# Designing a nanobody against a Spo0E family protein

The target is an aspartyl-phosphate phosphatase Spo0E family protein from Sulfobacillus, or possibly one domain of it: MMSPLKSVAEYHRAIERIRILQGVLDTLAKMKGNMDPDVLAVSQEIDLYIVRVQQYWQSQCQKGAM

The starting binder is a nanobody: QVQLVESGGGLAKPGGSLRLSCVATGTIGSISAMGWYRQAPGKDRELVAEIIIGIVPVYADSVKGRFTISRDDAKNAVYLQMSDLKSEDTAVYYCNIRTIRRSGGYTSLYEYWGQGTRVTVSS

The two are predicted to dock like this:
């Protein structure tokens, strides 16, 4: 993952995007099947955002914010 | 590499309509989402509507039934038809594109924002 999240606002937007994309993925998979190229494309975007969120969370824990 | 140009904003009365346009130019790649966010004074930028992978429209609850998003693939354009406008729709509206590119075995996500177009709804 090459573009880290830099602010709380970006983090919250990423979380919202994951939630939206998971809903879209669920709908598309039911309609088109798990192997459909559109389903795989949405799954790929979700994965990219999950990595960014995990990296952000790890960086906040390392800073000893709490 | 990607440039977004929004147009169609302006002044409307409650109950009125506006149509926003956004055209993407440059090296666009594979579009994973294209749509609109808005930012009212003192608030964070929020999703209004977007089309996921050019197929699935998603709307914020506050605009469902009043706004319609559509696209023109030949022009790499997205449109937002705003109807039954309310004062709470007053904001700067930003076009947003997310693209995924694969190069050298790597997959990257890119995000682009337009300059913003102002929408004011007042009686």
């Amino acid at each position: 993952m090459m573009s880290p999240l830099k602010s709380v606002a970006e983090y919250h937007r990423a979380i919202e995007r994951i939630r939206i994309l998971q809903g879209v993925l669920d709908t598309l998979a039911k309609m088109k099947g798990n192997m459909d190229p559109d389903v795989l494309a949405v799954s790929q975007e979700i994965d990219l955002y999950i990595v960014r969120v995990q990296q952000y969370w790890q960086s906040q824990c390392q800073k000893g914010a709490m | 590499q990607v440039q977004l140009v929004e147009s169609g904003g302006g002044l409307a009365k409650p109950g009125g309509s506006l149509r926003l346009s956004c055209v993407a130019t440059g090296t666009i790649g594979s579009i994973s989402a294209m749509g609109w966010y808005r930012q009212a004074p003192g608030k964070d930028r929020e999703l209004v509507a977007e089309i996921i992978i050019g197929i699935v429209p998603v709307y914020a609850d506050s605009v469902k039934g009043r706004f319609t998003i559509s696209r023109d693939d030949a022009k790499n354009a997205v449109y937002l038809q705003m109807s039954d406008l309310k004062s709470e729709d007053t904001a700067v509206y930003y076009c947003n594109i997310r693209t995924i590119r694969r190069s050298g075995g790597y997959t990257s996500l890119y995000e682009y924002w337009g300059q913003g177009t102002r929408v004011t709804v007042s009686s």

Numbering is sequential along each chain, not by an antibody scheme. All structures and binding effects here are computed estimates, not measurements.

The site is helical. The nanobody's CDR2 covers a hydrophobic patch formed by target I20, L21, V24, L28 and V42, bordered by acidic D38. CDR3 spans target R17, Q44, E45, L48 and Y49, while the framework reaches target R13 and R17. Every mutation is in the nanobody, and each design is compared with the baseline, the best design so far.

## Design 1: E50V + N96Y + L109R + E111W

Binder E50 grazes target I20, and L109 rests on target E45 and Y49. Binder N96 hydrogen-bonds to target R17, with which E111 forms a salt bridge. The combination is predicted to be very harmful, leaving no reliable pose. Removing two polar partners of R17 may contribute.

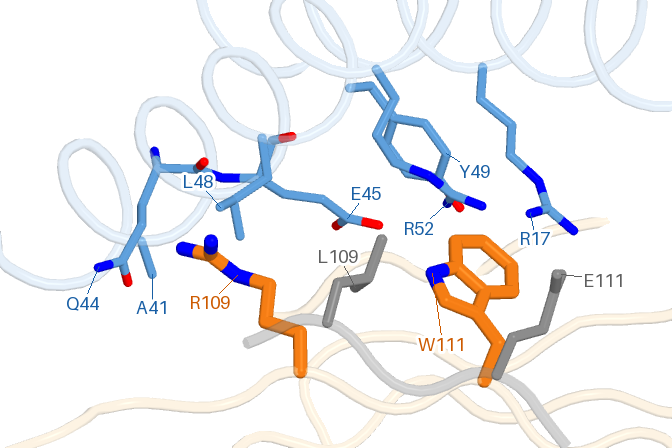
L109R and E111W, overlaid on the baseline pose near target R17, E45 and Y49, with old side chains gray, new ones orange and target residues blue. Only one of the repeated predictions is pictured each time, with dashes for its possible hydrogen bonds; a bond that most other predictions lack is treated as absent in the text.

## Design 2: I53K + I55R + R98G + E111K

Binder I53 touches target D38 and V42, and I55 also touches D38. Binder R98 lies against target R17 and Y49 and pairs with E45, while E111 pairs with R17. Severe harm is predicted, and the binder cannot be placed with confidence. Both salt bridges are removed, and K111 would plausibly repel R17.

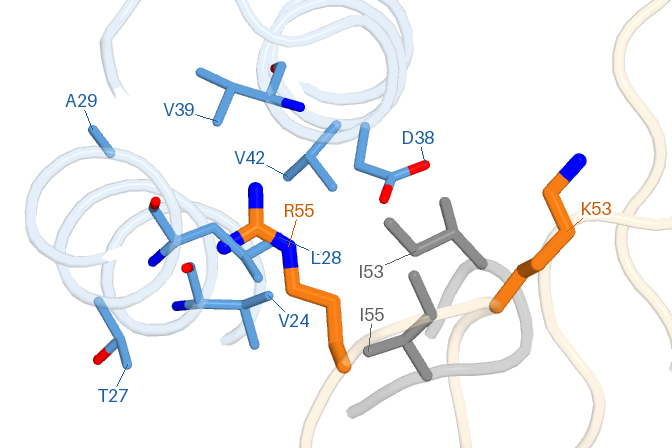
I55R and I53K, overlaid on the baseline pose near target L28, D38 and V42.

## Design 3: S32L + I53Y + V56S + I100V

Binder S32 hydrogen-bonds to target E45. Binder I53 contacts target D38 and V42, V56 covers V24 and L28, and I100 meets E45 and L48. Together the mutations are predicted to be very harmful, with no dependable complex. Leucine cannot replace the serine's hydrogen bond, and S56 offers little hydrophobic surface, but neither effect is isolated.

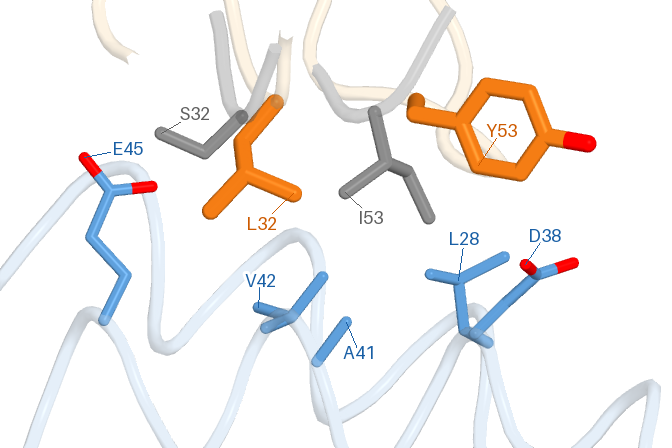
I53Y and S32L, overlaid on the baseline pose near target D38, V42 and E45.

## Design 4: R98E

Binder R98 leans on target R17, despite their like charges, and on Y49, and forms a salt bridge with E45. Reversing its charge is predicted to be severely harmful, and no clear pose survives. Glutamate might suit R17, but it is shorter and probably repels E45.

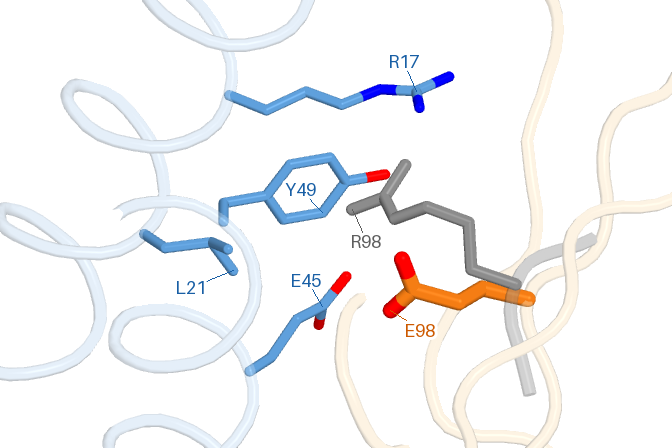
R98E, overlaid on the baseline pose near target R17, E45 and Y49.

## Design 5: S32T + V58I + L109N

Binder S32 bonds to target E45, V58 touches target I20, and L109 lies over target E45 and Y49. This set is predicted to be very harmful, leaving the placement uncertain. Polar asparagine may replace leucine's packing poorly, though either milder substitution could also matter.

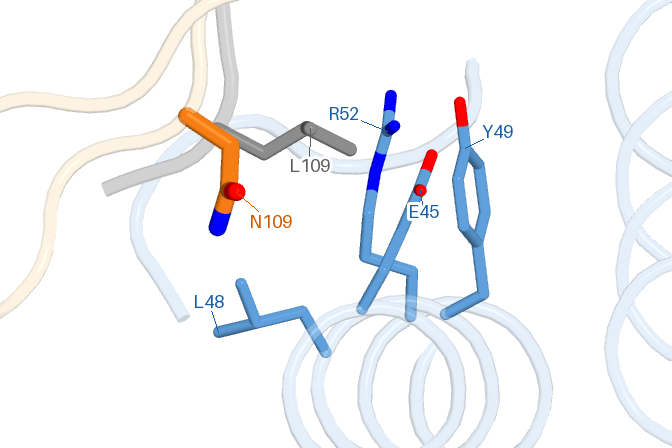
L109N, overlaid on the baseline pose near target E45, L48 and Y49.

## Design 6: I53D

Binder I53 sits against target D38 and V42. Aspartate here is predicted to be very harmful, with no trustworthy pose. It likely gives up nonpolar contact with V42 while bringing a negative charge close to D38.

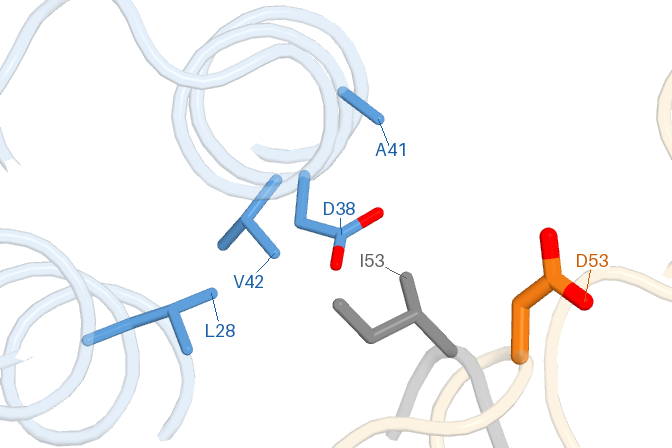
I53D near target D38, A41 and V42.

## Design 7: S32Y + I55R + R102L + T107G

Binder S32 bonds to target E45, and I55 contacts target D38. Binder R102 brushes target Q44, which T107 both touches and hydrogen-bonds. The prediction is again very harmful, without a settled pose. Tyrosine may crowd E45 and glycine may loosen CDR3. The starting design remains the baseline.

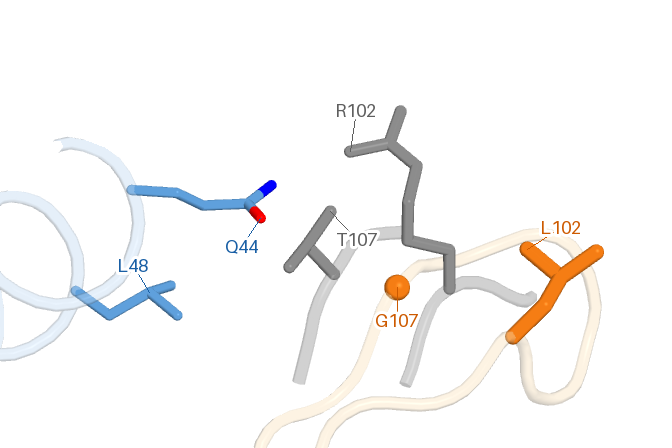
T107G and R102L, overlaid on the baseline pose near target Q44 and L48.

## Design 8: I53Y

Binder I53 has target D38 and V42 as its partners. Tyrosine is predicted to be helpful, and this design becomes the baseline.

The pose shifts. Y53 packs against target L21, V24, L28, A41 and V42, and hydrogen-bonds to E45 and the backbone of A41 and V42. Its ring probably fills the hydrophobic patch while its hydroxyl finds polar partners. Binder S30 gains a hydrogen bond to target D38 and E50 pairs with target R17, while binder Y37 loses target R13 and R17. Design 3 therefore presumably suffered from the mutations accompanying I53Y.

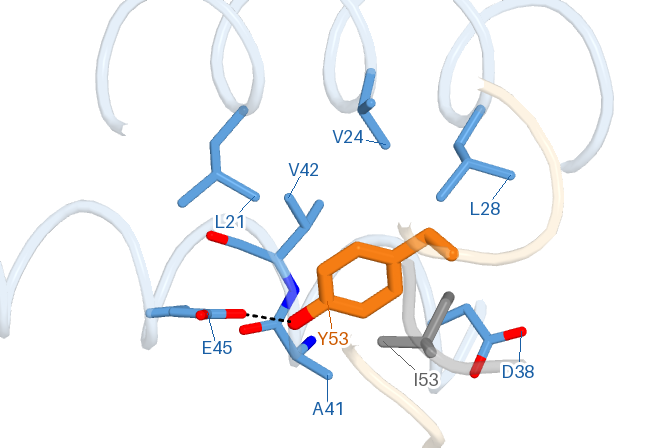
I53Y among target L21, V24, L28, A41, V42 and E45.

## Design 9: S30N + Y53K + V58I + R102I

Binder S30 bonds to target D38, and Y53 occupies the hydrophobic patch. Binder V58 grazes target I20, and R102 touches target Q44. These changes are predicted to be severely harmful, leaving no credible pose. Lysine may not reproduce the tyrosine's contacts, but it is not tested alone.

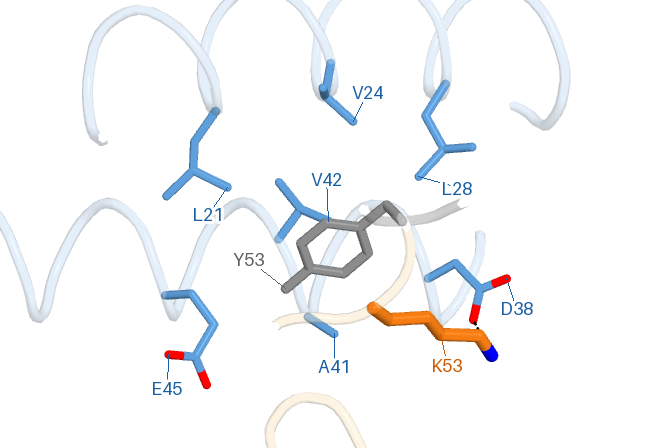
Y53K near target V24, L28, D38 and V42.

## Design 10: S30Y

Binder S30 hydrogen-bonds to target D38. Enlarging it is predicted to be very harmful. Y30 keeps that bond and adds contact with target A41, but binder Y53 loses its bond to the target V42 backbone and I55 leaves target T27. The ring may displace CDR2, although these changes hardly explain so large a penalty.

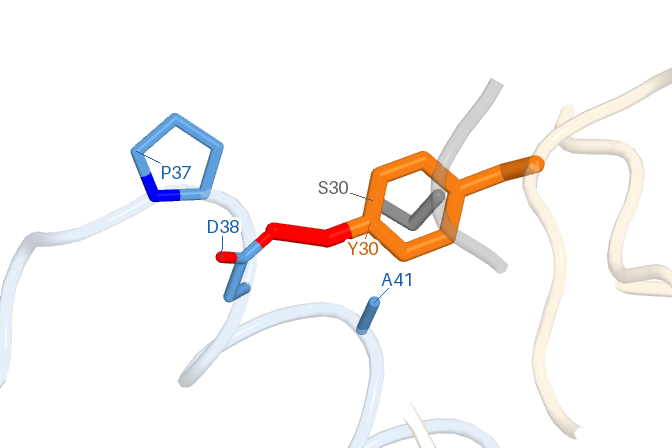
S30Y beside target P37, D38 and A41.

## Design 11: I31V + Y53R + I100R + R102S

Binder I31 has no persistent target contact, and Y53 fills the hydrophobic patch. Binder I100 touches target A41 and E45, and R102 touches target Q44. The group is predicted to be helpful and is carried forward.

In a shifted pose, R53 lies along target D38, A41 and V42 and forms a salt bridge with D38. R100 contacts target A41 and hydrogen-bonds to Q44, while V31 and S102 make no lasting contact. Binder Y37 recovers target R13 and R17, and the new bonds of S30 and E50 disappear. Arginine plausibly suits this acidic stretch, offering a stem for packing and a charged tip, but no single mutation can take the credit.

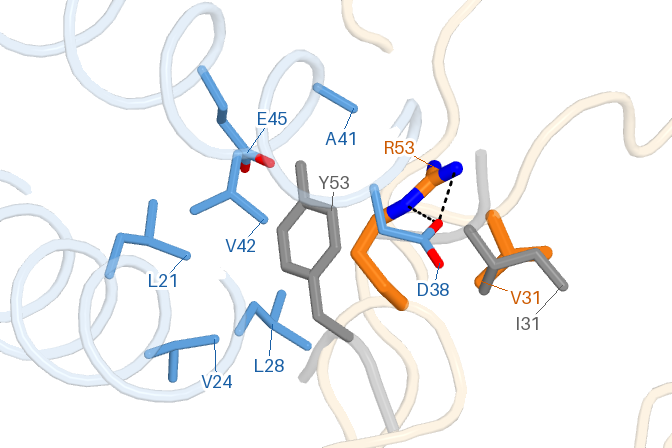
Y53R and I31V, with target D38, A41, V42 and E45.

## Design 12: V56I

Binder V56 covers target V24 and L28. Isoleucine is predicted to be harmless, with about the same result, so the baseline keeps valine. I56 also reaches target T27, and binder R100 replaces R98 as the salt-bridge partner of target E45. The patch seems to tolerate an extra carbon without rewarding it.

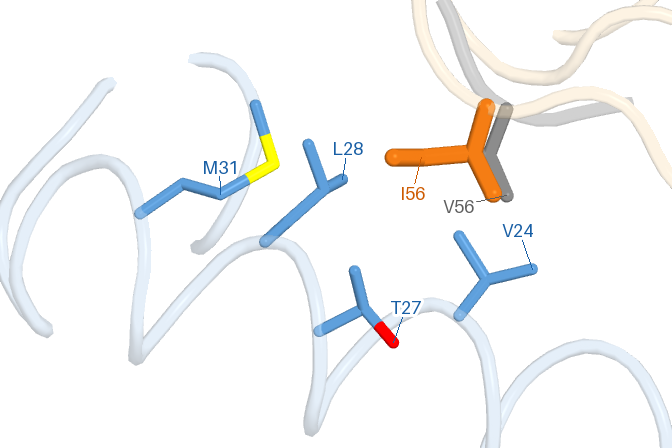
V56I against target V24, T27 and L28.

## Design 13: L109V

Binder L109 now touches target M2 and E45. Shortening it is predicted to be very harmful, and the pose becomes unreliable. Valine is still hydrophobic, so leucine's reach and shape probably matter.

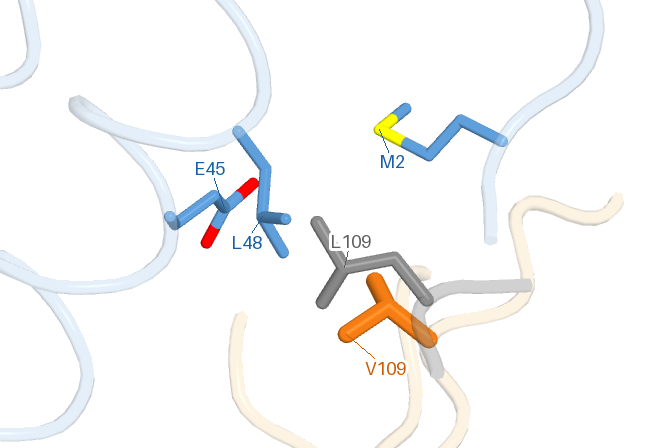
L109V, overlaid on the baseline pose near target M2, E45 and L48.

## Design 14: R98G + L109F + E111L

Binder R98 contacts target R17 and pairs with E45, L109 touches target M2 and E45, and E111 pairs with target R17. The trio is predicted to be severely harmful, with no convincing complex. Removing both salt bridges is a likely cause, so phenylalanine cannot be judged separately.

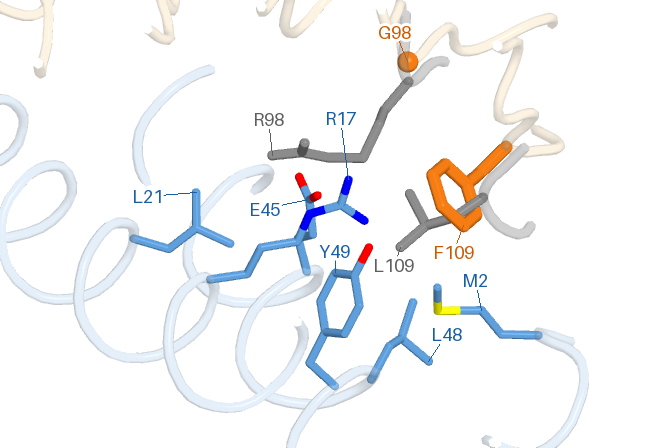
L109F and R98G, overlaid on the baseline pose near target M2, R17 and E45.

## Design 15: S30D + I52V + T107I

Binder S30 now lacks a steady contact, I52 covers target L21 and V24, and T107 touches and bonds to target Q44. These mutations are predicted to be helpful, giving a new baseline.

I107 packs against target L48 and makes a backbone-to-backbone hydrogen bond with M1. V52 retains the same partners, and D30 has no steady contact. Binder R100 takes over the salt bridge to target E45 from R98, and I55 loses target K32. Hydrophobic contact with L48 is a plausible benefit, though it is not isolated.

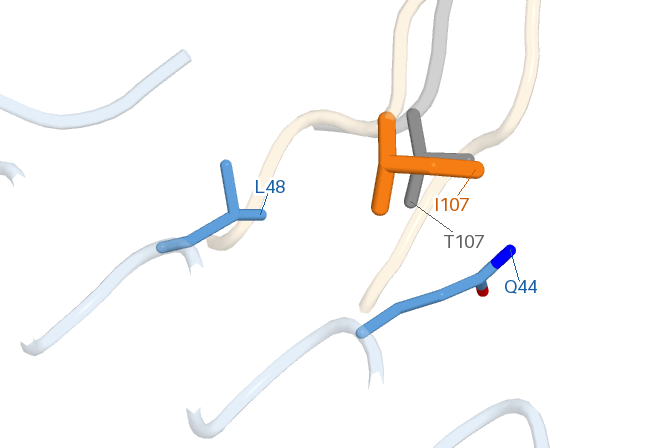
T107I beside target Q44 and L48.

## Design 16: R53Y + R98K + I107F + S108L

Binder R53 pairs with target D38, and R98 leans on target R17. Binder I107 contacts target L48, and both it and S108 bond to the target M1 backbone. The combination is predicted to be harmful.

Y53 trades the salt bridge for hydrogen bonds to target E45 and the A41 and V42 backbone. K98 stays against target R17, and F107 touches target Q44 and L48. Both bonds to M1 vanish, and binder R100 loses target A41, Q44 and E45. Since tyrosine helped earlier, the disturbed CDR3 contacts may explain the decline.

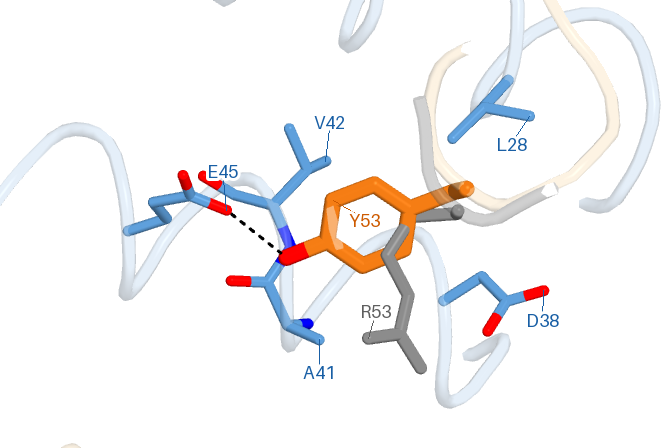
R53Y near target D38, A41, V42 and E45.

## Design 17: R53Q + I55L + R98S + I107Y

Binder R53 pairs with target D38, I55 touches target L28, R98 meets target R17, and I107 contacts target M1 and L48. This design is predicted to be very harmful and has no dependable pose. Losing two positive charges near the target's acidic residues may contribute.

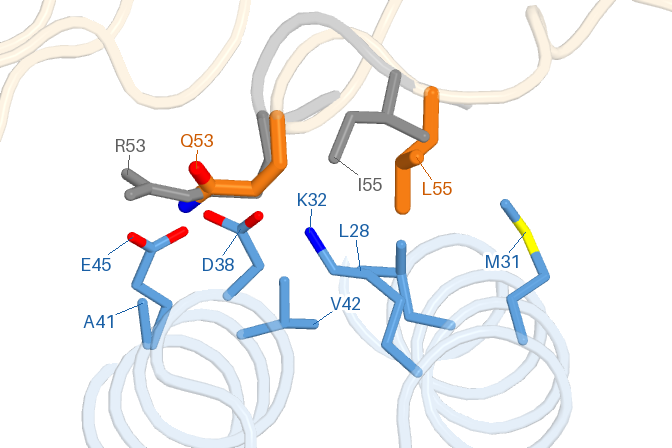
R53Q and I55L, overlaid on the baseline pose near target L28, D38 and V42.

## Design 18: V52I + V56F + I107A

Binder V52 covers target L21 and V24, V56 covers target V24, T27 and L28, and I107 contacts target M1 and L48. The changes are predicted to be very harmful.

I52 keeps its partners, but F56 loses target L28, and A107 only skims target Q44 and L48. Binder R100 loses its salt bridge, and CDR3 contacts with target M1 and M2 rearrange. Position 56 may now be too bulky and 107 too small.

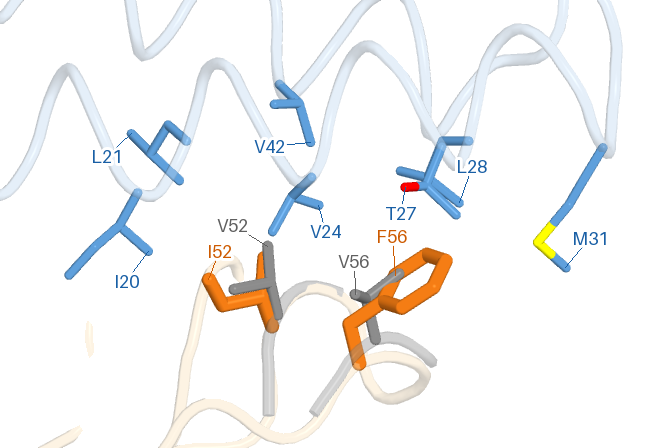
V56F and V52I near target L21, V24, T27 and L28.

## Design 19: S32I + V56W + N96S + S108L

Binder S32 bonds to target E45, and V56 rests on target V24, T27 and L28. Binder N96 grazes target R17, and S108 bonds to the target M1 backbone. Severe harm is predicted, with no reliable placement. Both serine hydroxyls are lost, and tryptophan may be too large for the patch.

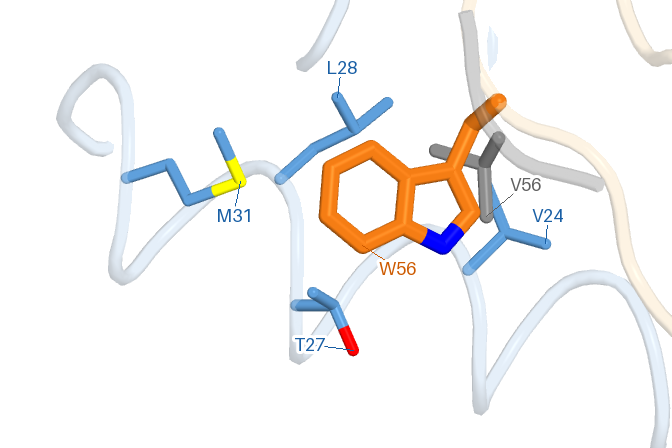
V56W near target V24, T27, L28 and M31.

## What this target wants from a binder

Design 15 is the best overall, predicted to be far better than the start and to have a confident interface. It carries S30D + I31V + I52V + I53R + I100R + R102S + T107I: QVQLVESGGGLAKPGGSLRLSCVATGTIGDVSAMGWYRQAPGKDRELVAEIVRGIVPVYADSVKGRFTISRDDAKNAVYLQMSDLKSEDTAVYYCNIRTRRSSGGYISLYEYWGQGTRVTVSS

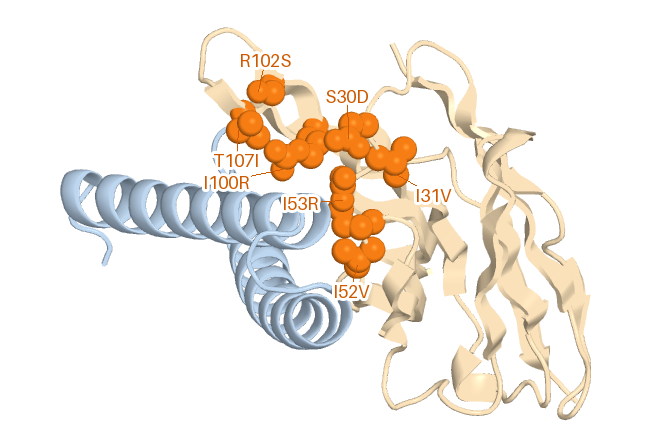
The final complex, with the target pale blue, the binder pale orange and side chains that differ from the start as orange spheres.

The predictions favor aliphatic side chains at binder positions 52, 55, 56 and 58, covering target I20, L21, V24, T27 and L28. Around target L48 they favor leucine at 109 and, as part of a group, isoleucine at 107.

Binder position 53 seems to need both packing and a hydrogen-bond donor. Tyrosine helps alone, and the best design uses arginine against target D38. That design also meets target E45 with S32 and R100, and target R17 with Y37 and E111, while keeping R98 despite the neighbouring positive charge.

The clearest things to avoid, each predicted to be very harmful alone, are aspartate at binder position 53, glutamate at 98, valine at 109 and tyrosine at 30. Aromatics at 56 and replacements of S32 or E111 also look unfavorable, but that evidence comes only from combined mutations.